The target was a bacterial protein of the MoaD/ThiS family, a group of small sulfur carriers. Its sequence was: MKVLLNHPVRELDIPGPKRVKDLLQELALLPESVLVVRGDDLVTEDDTLRDNDRVEIRPVMSGGQGKSGRLGGRRVGRV

The site spanned a strand bearing R10, L12, D13 and I14, the preceding loop with H7 and P8, and a helix ending at E26 and L27, followed by A28 and L29. The target's C-terminal tail, rich in glycine and arginine, also lay within reach.

The binder was a nanobody, numbered here sequentially rather than by an antibody scheme. It started as: QVQLQESGGGLVQAGGSLRLSCTTSGFTSSIYFVSWFRQAPGEEREFVGAIIPITGSTYYADSVKGRFTISRDNAKNTFYLQMNSLKTEDTAVYYCAANVRYYDSSGPFVDEAYWGQGTQVTVSS

Computed backbone of the complex, before any changes:
Amino acid sequence: MKVLLNHPVRELDIPGPKRVKDLLQELALLPESVLVVRGDDLVTEDDTLRDNDRVEIRPVMSGGQGKSGRLGGRRVGRV
Amino acid sequence: QVQLQESGGGLVQAGGSLRLSCTTSGFTSSIYFVSWFRQAPGEEREFVGAIIPITGSTYYADSVKGRFTISRDNAKNTFYLQMNSLKTEDTAVYYCAANVRYYDSSGPFVDEAYWGQGTQVTVSS
């Protein structure tokens, strides 16, 4: 399956079938910190992802501070 | 001061090899995702591959799979891109990027990316 992460755009090739919680564990992501979208639908950690699924992992919207700019060849983006 | 610095770029003949380094310094938060990107003139920046430092899992774009390998030196916070069987199509500026997870128990996850300045790789026929 193709797993899309943003900021920056990364498209990972990860074999299925795989439960959402097992995918998040592989990527070292906390389930409460992200939204997982299969096609156009939100899915939960107990749902199963298949090899032909289009999967996007989005961060839960931040209520925190952001720091933006460039620092010595670095790029920084924050909410 | 947070910094990423790429090194090891240069000129190499097709079929040759290069090893790029990404040295990280000044990170007070955990780096959870390190990625390599490349950009040829007039093109968009392209994902090459990534490593998740905690699990050691690696991922590669189809165009480099089997030829490129990402690894880590934990003691020095250095990440490597070993490039083998190089093609002229691999000619680009190569960037490393580090994602730092900022997670507040009272707030939602914030995913930040830090970029290096890039190192030129030129593959001649």

All structures and effects here were computed, with each outcome decided by a score for the predicted interface and none by experiment. Each trial changed the parent, meaning the best design up to that point.

Trial 1 combined N99L, P108L and F109N in CDR3 and was inferior by the score. In the parent, N99 hydrogen-bonded to the target's R10 and H7 backbone, P108 lay against target S62 and G63, and F109 against S33. The variant could not be placed reliably, and no single change could be blamed.

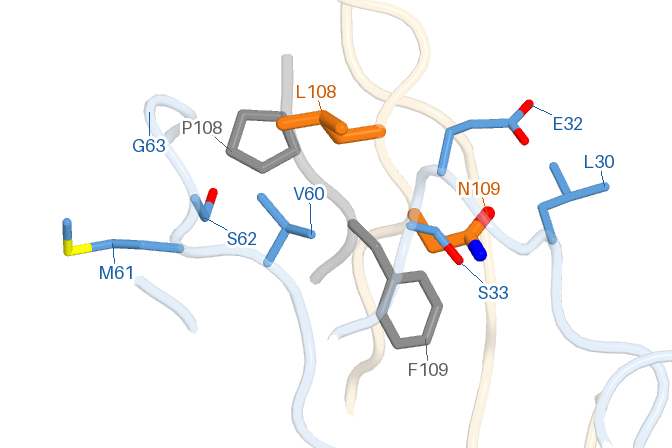
F109N and P108L are overlaid on the parent's pose near target S33, S62 and G63, with old side chains gray, new ones orange and target residues blue. Only one of the repeated predictions is pictured each time, with dashes for its possible hydrogen bonds; the text follows the consensus of the predictions, so the two can differ.

Trial 2, with I52V and S57K in CDR2 and Y114F in CDR3, was predicted to be harmful. I52 had rested on target L27, S57 had grazed E26, and Y114 had no lasting contact. Shortening I52 may have loosened a hydrophobic contact, but there was no dependable pose to confirm this.

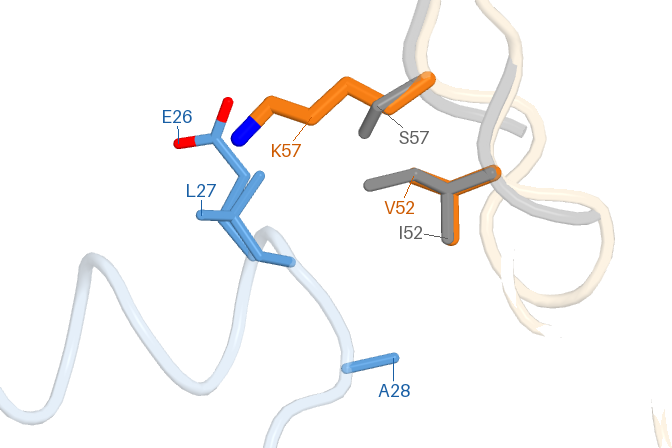
I52V and S57K are overlaid on the parent's pose beside target E26, L27 and A28.

Trial 3 made N99F alone and was expected to give a weaker binder. Its position on the target became uncertain. A phenyl ring cannot replace asparagine's hydrogen bonds to target H7 and R10, and its bulk probably suited this polar spot poorly.

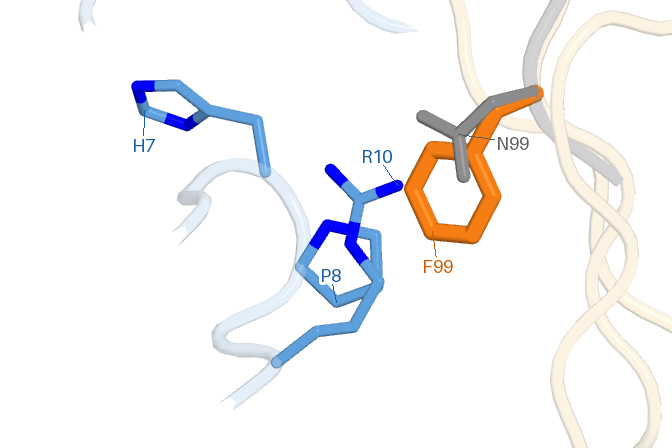
N99F is overlaid on the parent's pose near target H7, P8 and R10.

Trial 4 joined F33I in CDR1 with N99D and P108Y, and was superior by the score. F33 had touched target L5, R10 and L12, whereas I33 kept only R10. D99 exchanged asparagine's hydrogen bonds for a salt bridge to R10, and Y108 reached R75, G77 and R78 in the tail. The binder shifted, bringing its S35 and F37 onto R10 and its T55 against E26. All three changes were carried forward, their separate contributions unresolved.

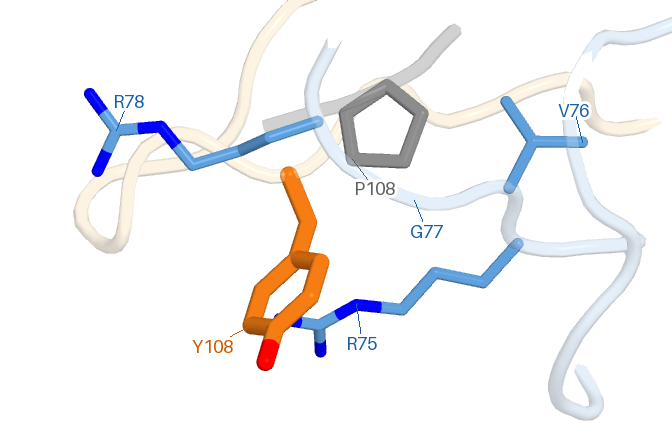
P108Y is shown near target R75, G77 and R78, with the old binder overlaid on the new pose.

Trial 5, A113V in CDR3, was predicted to be helpful and entered the parent. Alanine had only brushed target H7 and the tail. Valine packed against P8, and its backbone hydrogen-bonded to that of target G72. A somewhat larger residue may have seated the loop better, though neither contact was shown to be the cause.

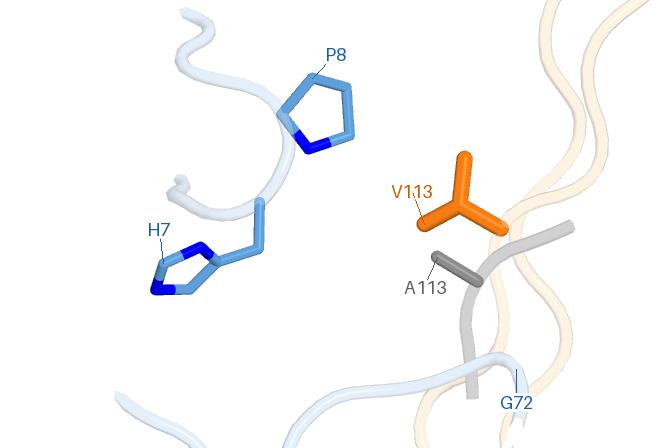
A113V is shown with target H7, P8 and G72.

Trial 6 brought together Y59F in CDR2 with D104G and Y108W in CDR3, and scored as inferior. F59 still covered target L12, I14 and L27 but, lacking the hydroxyl, lost the hydrogen bond and packing with E26. Position 104 had no stable contact either way. W108 lay on target V76 and G77, whereas Y108 by now only skimmed R75, and the binder's F109 and D111 lost tail contacts. The missing E26 bond was a plausible cost, but was not tested alone.

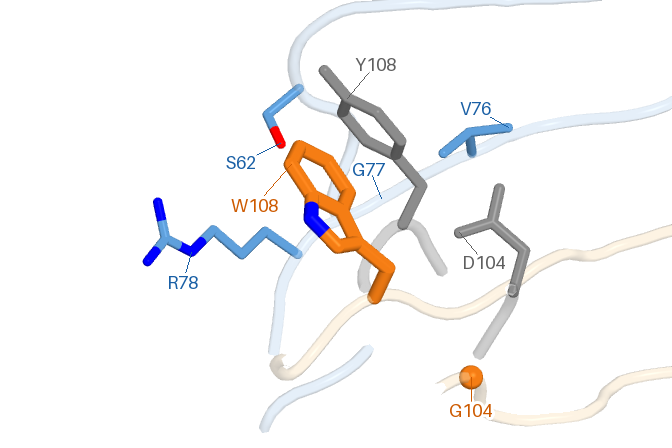
Y108W and D104G are shown with target V76 and G77, the old binder overlaid on the new pose.

Trial 7, the reversal I33F, was expected to weaken binding. The ring kept target R10 and added L12, yet the binder's I54 left A28 and its T55 left E26. The larger side chain seemed to gain local packing at the expense of CDR2's fit at the helix end.

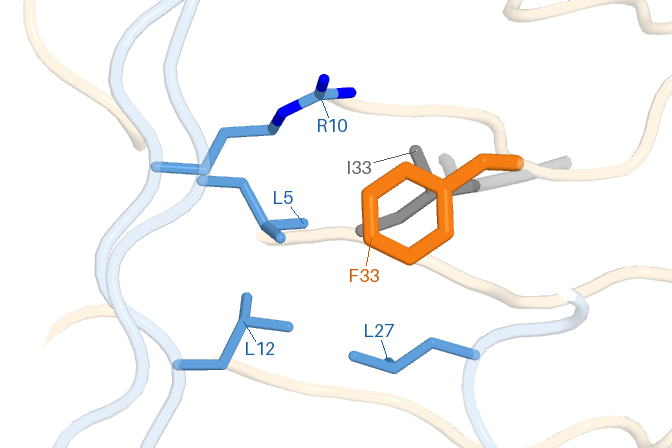
I33F is shown among target L5, R10, L12 and L27.

Trial 8 tried I33L, which was also inferior by the score. Leucine still met target R10, but the binder moved and the same I54 and T55 contacts disappeared. Since leucine and isoleucine are isomers, shape probably mattered here as well as size, with isoleucine's branch near the backbone fitting better.

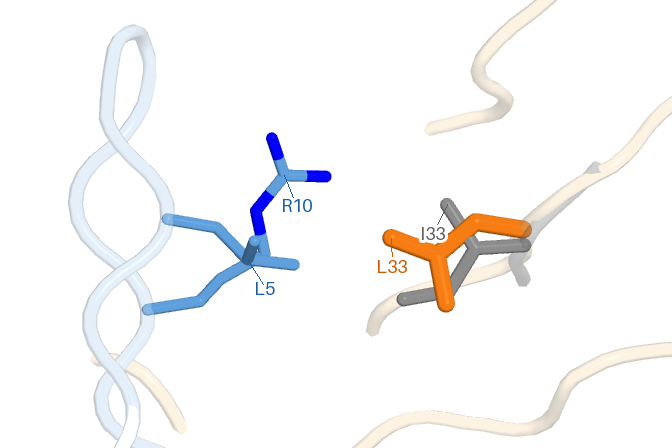
I33L is shown beside target L5 and R10.

Trial 9, D99Y, was predicted to be very harmful. It removed the charge that paired with target R10, and no trustworthy pose remained. As with phenylalanine, an aromatic ring was probably too large for this position.

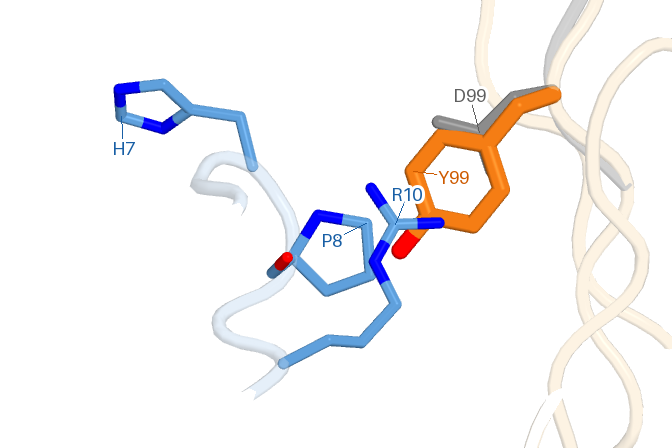
D99Y is overlaid on the parent's pose by target H7, P8 and R10.

Trial 10 combined Y32G, D99V and V110L, giving what was expected to be a much weaker binder. Y32 in CDR1 had leaned on target L29 and D99 had paired with R10, while V110 had no regular partner. The variant found no convincing placement, perhaps because it gave up both aromatic packing and a salt bridge.

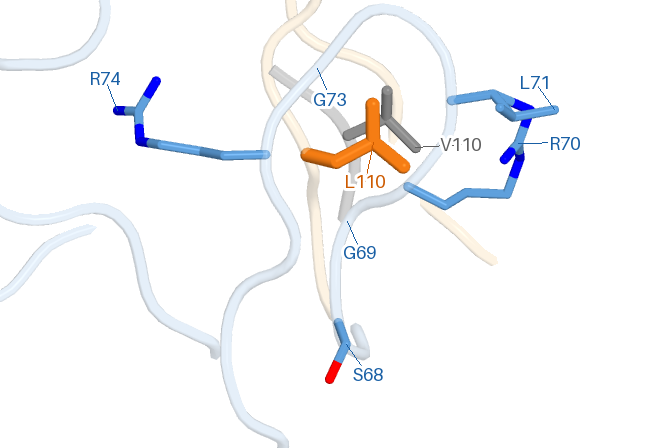
V110L is overlaid on the parent's pose near target R70, L71 and R74.

In trial 11, Y59P, F109Y and D111L together were inferior by the score. P59 touched target L12 and D13 but lacked tyrosine's reach to I14, E26 and L27. Residue 109 moved from target S33 and V76 to L30 and the A28 backbone, and L111 lost a backbone hydrogen bond with R74. Elsewhere the binder's I54 and R101 gained contacts while I33 and T55 lost some, leaving too much rearrangement to assign one cause.

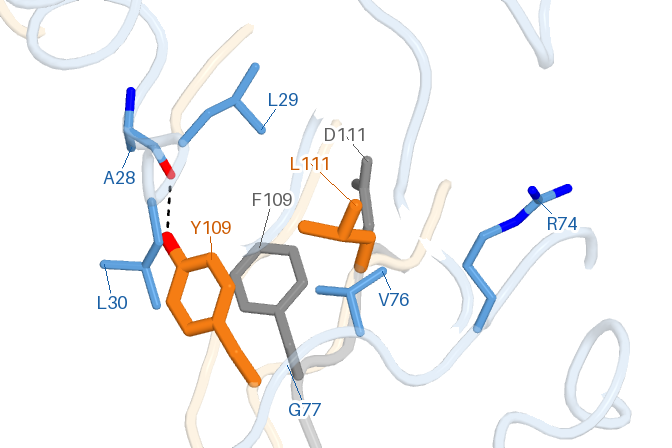
F109Y and D111L are shown with target A28, L30, R74 and V76, the old binder overlaid on the new pose.

Trial 12 made T55R, G107F and V113Q, with a large predicted loss of binding. T55 had packed against target E26 and bonded to its backbone, V113 had met P8 and G72, and G107 had no persistent contact. Every replacement was bulkier, so crowding was possible, but the pose was too uncertain to tell.

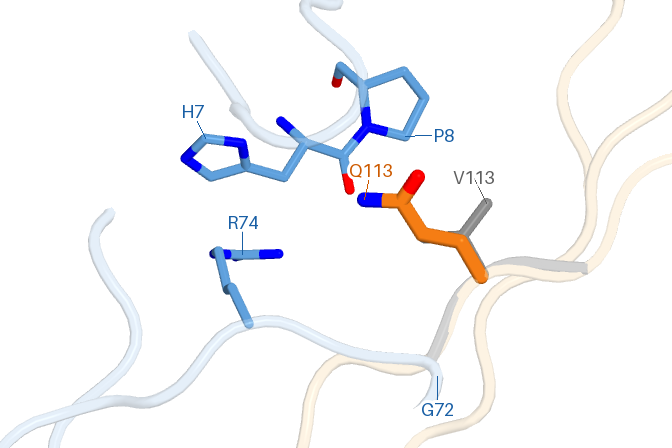
V113Q is overlaid on the parent's pose near target H7, P8 and G72.

Trial 13 isolated Y108W, which was predicted to be harmless but no improvement, so Y108 stayed. A glancing contact with target R75 gave way to packing against R74. Either ring appeared acceptable, suggesting that the loss in trial 6 involved the other changes.

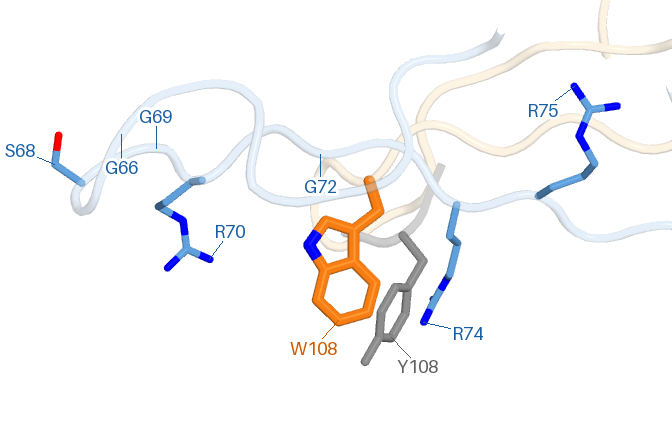
Y108W is shown by the target's tail, including R74 and R75.

Trial 14, I33Y, was far inferior by the score. Isoleucine had sat against target R10, whereas the tyrosine variant had no reliable pose. Adding a hydroxyl to an already disfavored ring may have forced extra bulk and polarity into a confined space.

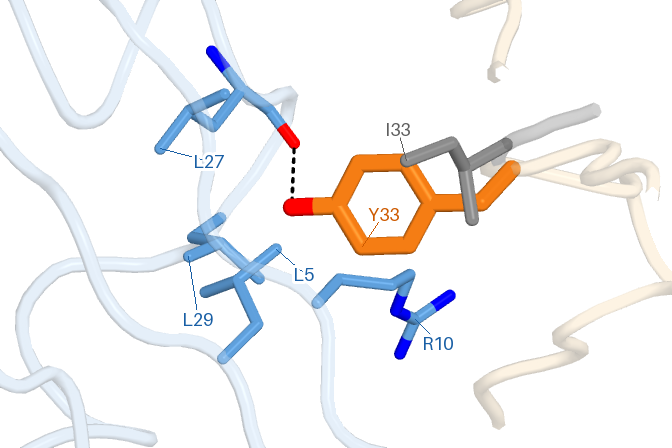
I33Y is shown with target L5, R10, L27 and L29.

Trial 15, V113N, left the score about level and was not kept. The binder shifted, N113 only grazed target H7 and P8, and the G72 backbone bond was gone, as were tail contacts from the binder's F109 and D111. The contacts did not explain why this cost so little, but valine's packing was evidently not essential.

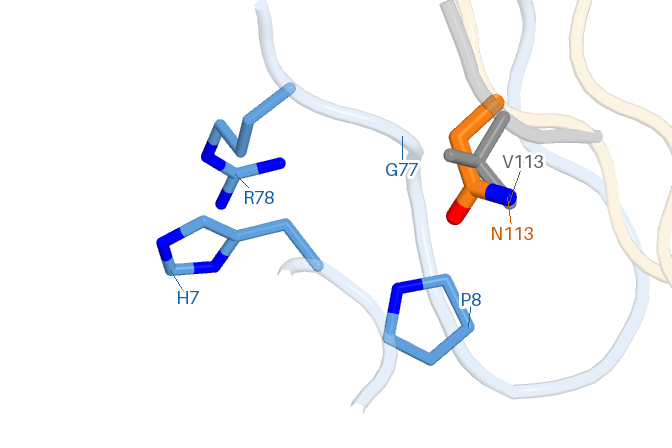
V113N is shown near target H7 and P8, with the old binder overlaid on the new pose.

Trial 16 grouped I52T, Y103V and D111T and was predicted to be strongly harmful. I52 had contacted target L27, D111 had shared a backbone bond with R74, and Y103 had no consistent partner. No credible pose emerged. As in trial 2, a smaller residue at 52 accompanied a loss, though again with other changes present.

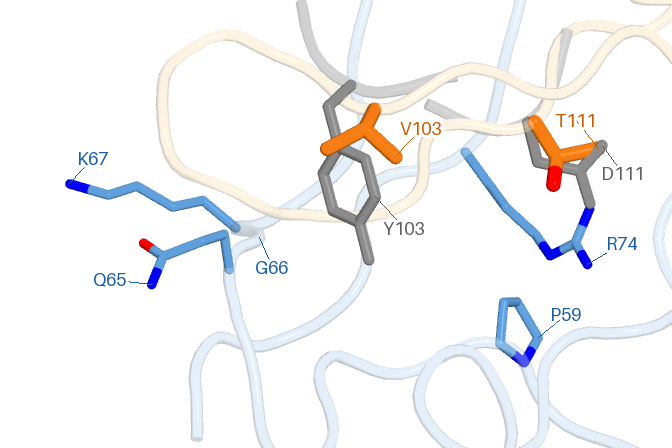
D111T and Y103V are overlaid on the parent's pose near target Q65, K67 and R74.

Trial 17, the reversal D99N, was expected to give a stronger binder and became the parent. The salt bridge was replaced by hydrogen bonds to target R10 and the H7 backbone, and the binder's D111 and V113 also engaged H7. An amide can both donate and accept hydrogen bonds, which probably let it link loop and strand better than a carboxylate did. The gain in trial 4 may therefore have come despite N99D.

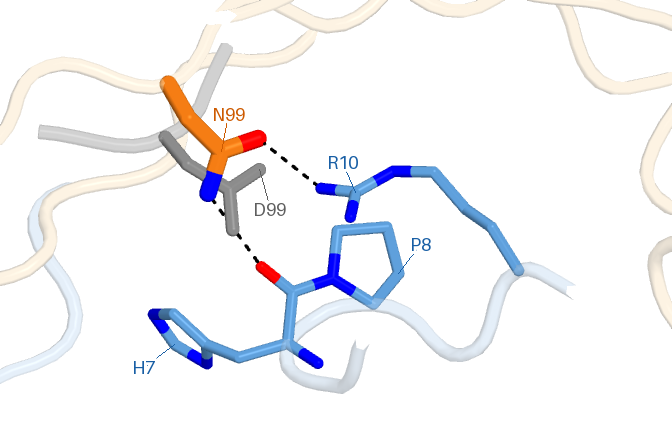
D99N is shown with target H7, P8 and R10.

Trial 18, D104Y, scored far below this new parent. Here D104 had formed a salt bridge with target R75, while tyrosine found no stable partner. The binder's I54 also lost A28, although Y103 gained L30 and F109 gained V79. Losing an acid beside the arginine-rich tail was a likely cause.

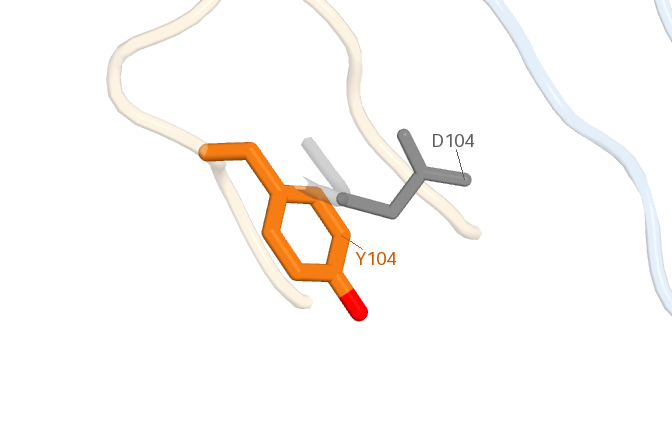
D104Y is shown with the old binder overlaid on the new pose and no target residue near enough to draw.

Trial 19, F109L, was predicted to be neutral, and F109 was retained. Phenylalanine had rested on target L71, whereas leucine only skimmed S33 and the tail, and the binder's V113 lost P8. Neither lost contact seemed to carry much weight.

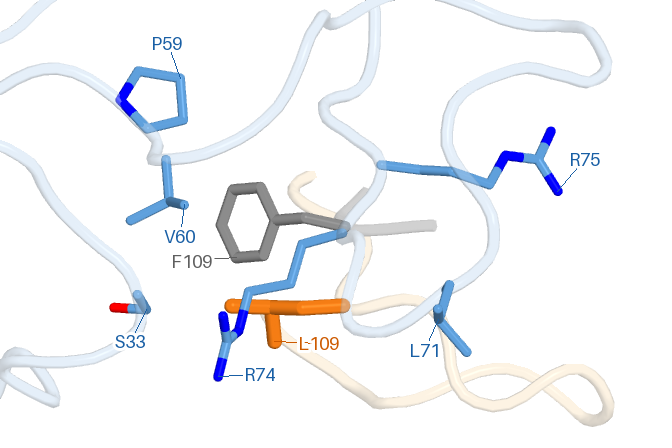
F109L is shown near target S33, L71, R74 and R75.

The best design overall came from trial 17 and differed from the start by F33I, P108Y and A113V. It was far superior to the start by the score, although its interface was predicted with only moderate confidence. Its sequence was: QVQLQESGGGLVQAGGSLRLSCTTSGFTSSIYIVSWFRQAPGEEREFVGAIIPITGSTYYADSVKGRFTISRDNAKNTFYLQMNSLKTEDTAVYYCAANVRYYDSSGYFVDEVYWGQGTQVTVSS

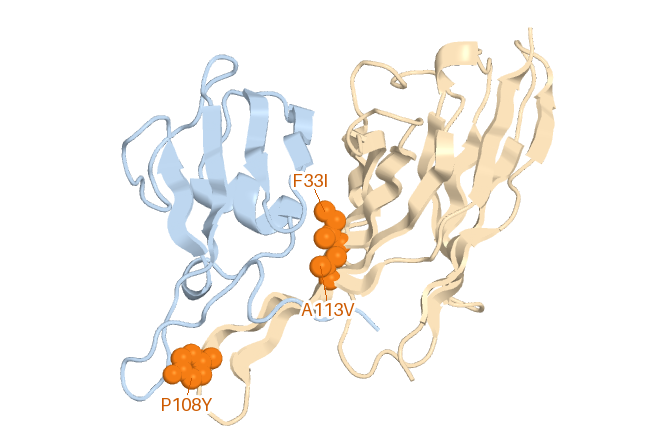
The whole final complex is shown with the target pale blue, the binder pale orange and the side chains that differ from the start as orange spheres.

The predictions favored a binder fitted closely around target R10 and the H7–P8 loop. Single changes gave the clearest evidence: binder position 33 preferred isoleucine to leucine or the aromatic rings tried, and position 99 preferred a small polar side chain, asparagine above aspartate. The binder's S35, F37, F47, D111 and W115 completed this patch. At 113, valine was favored over alanine, with asparagine about as good.

Along the target's strand and helix, the favored design kept hydrophobic I52 and I54 on L27 and A28, Y32 on L29, the hydroxyl-bearing T55 and Y59 at E26, and K65 paired with D13, though none of these was tested alone. Toward the tail, the predictions favored acidic D104 near R75, while tolerating tryptophan at 108 and leucine at 109. They argued most clearly against aromatic rings at 33, 99 and 104, and against changes that drew CDR2 away from the end of the helix.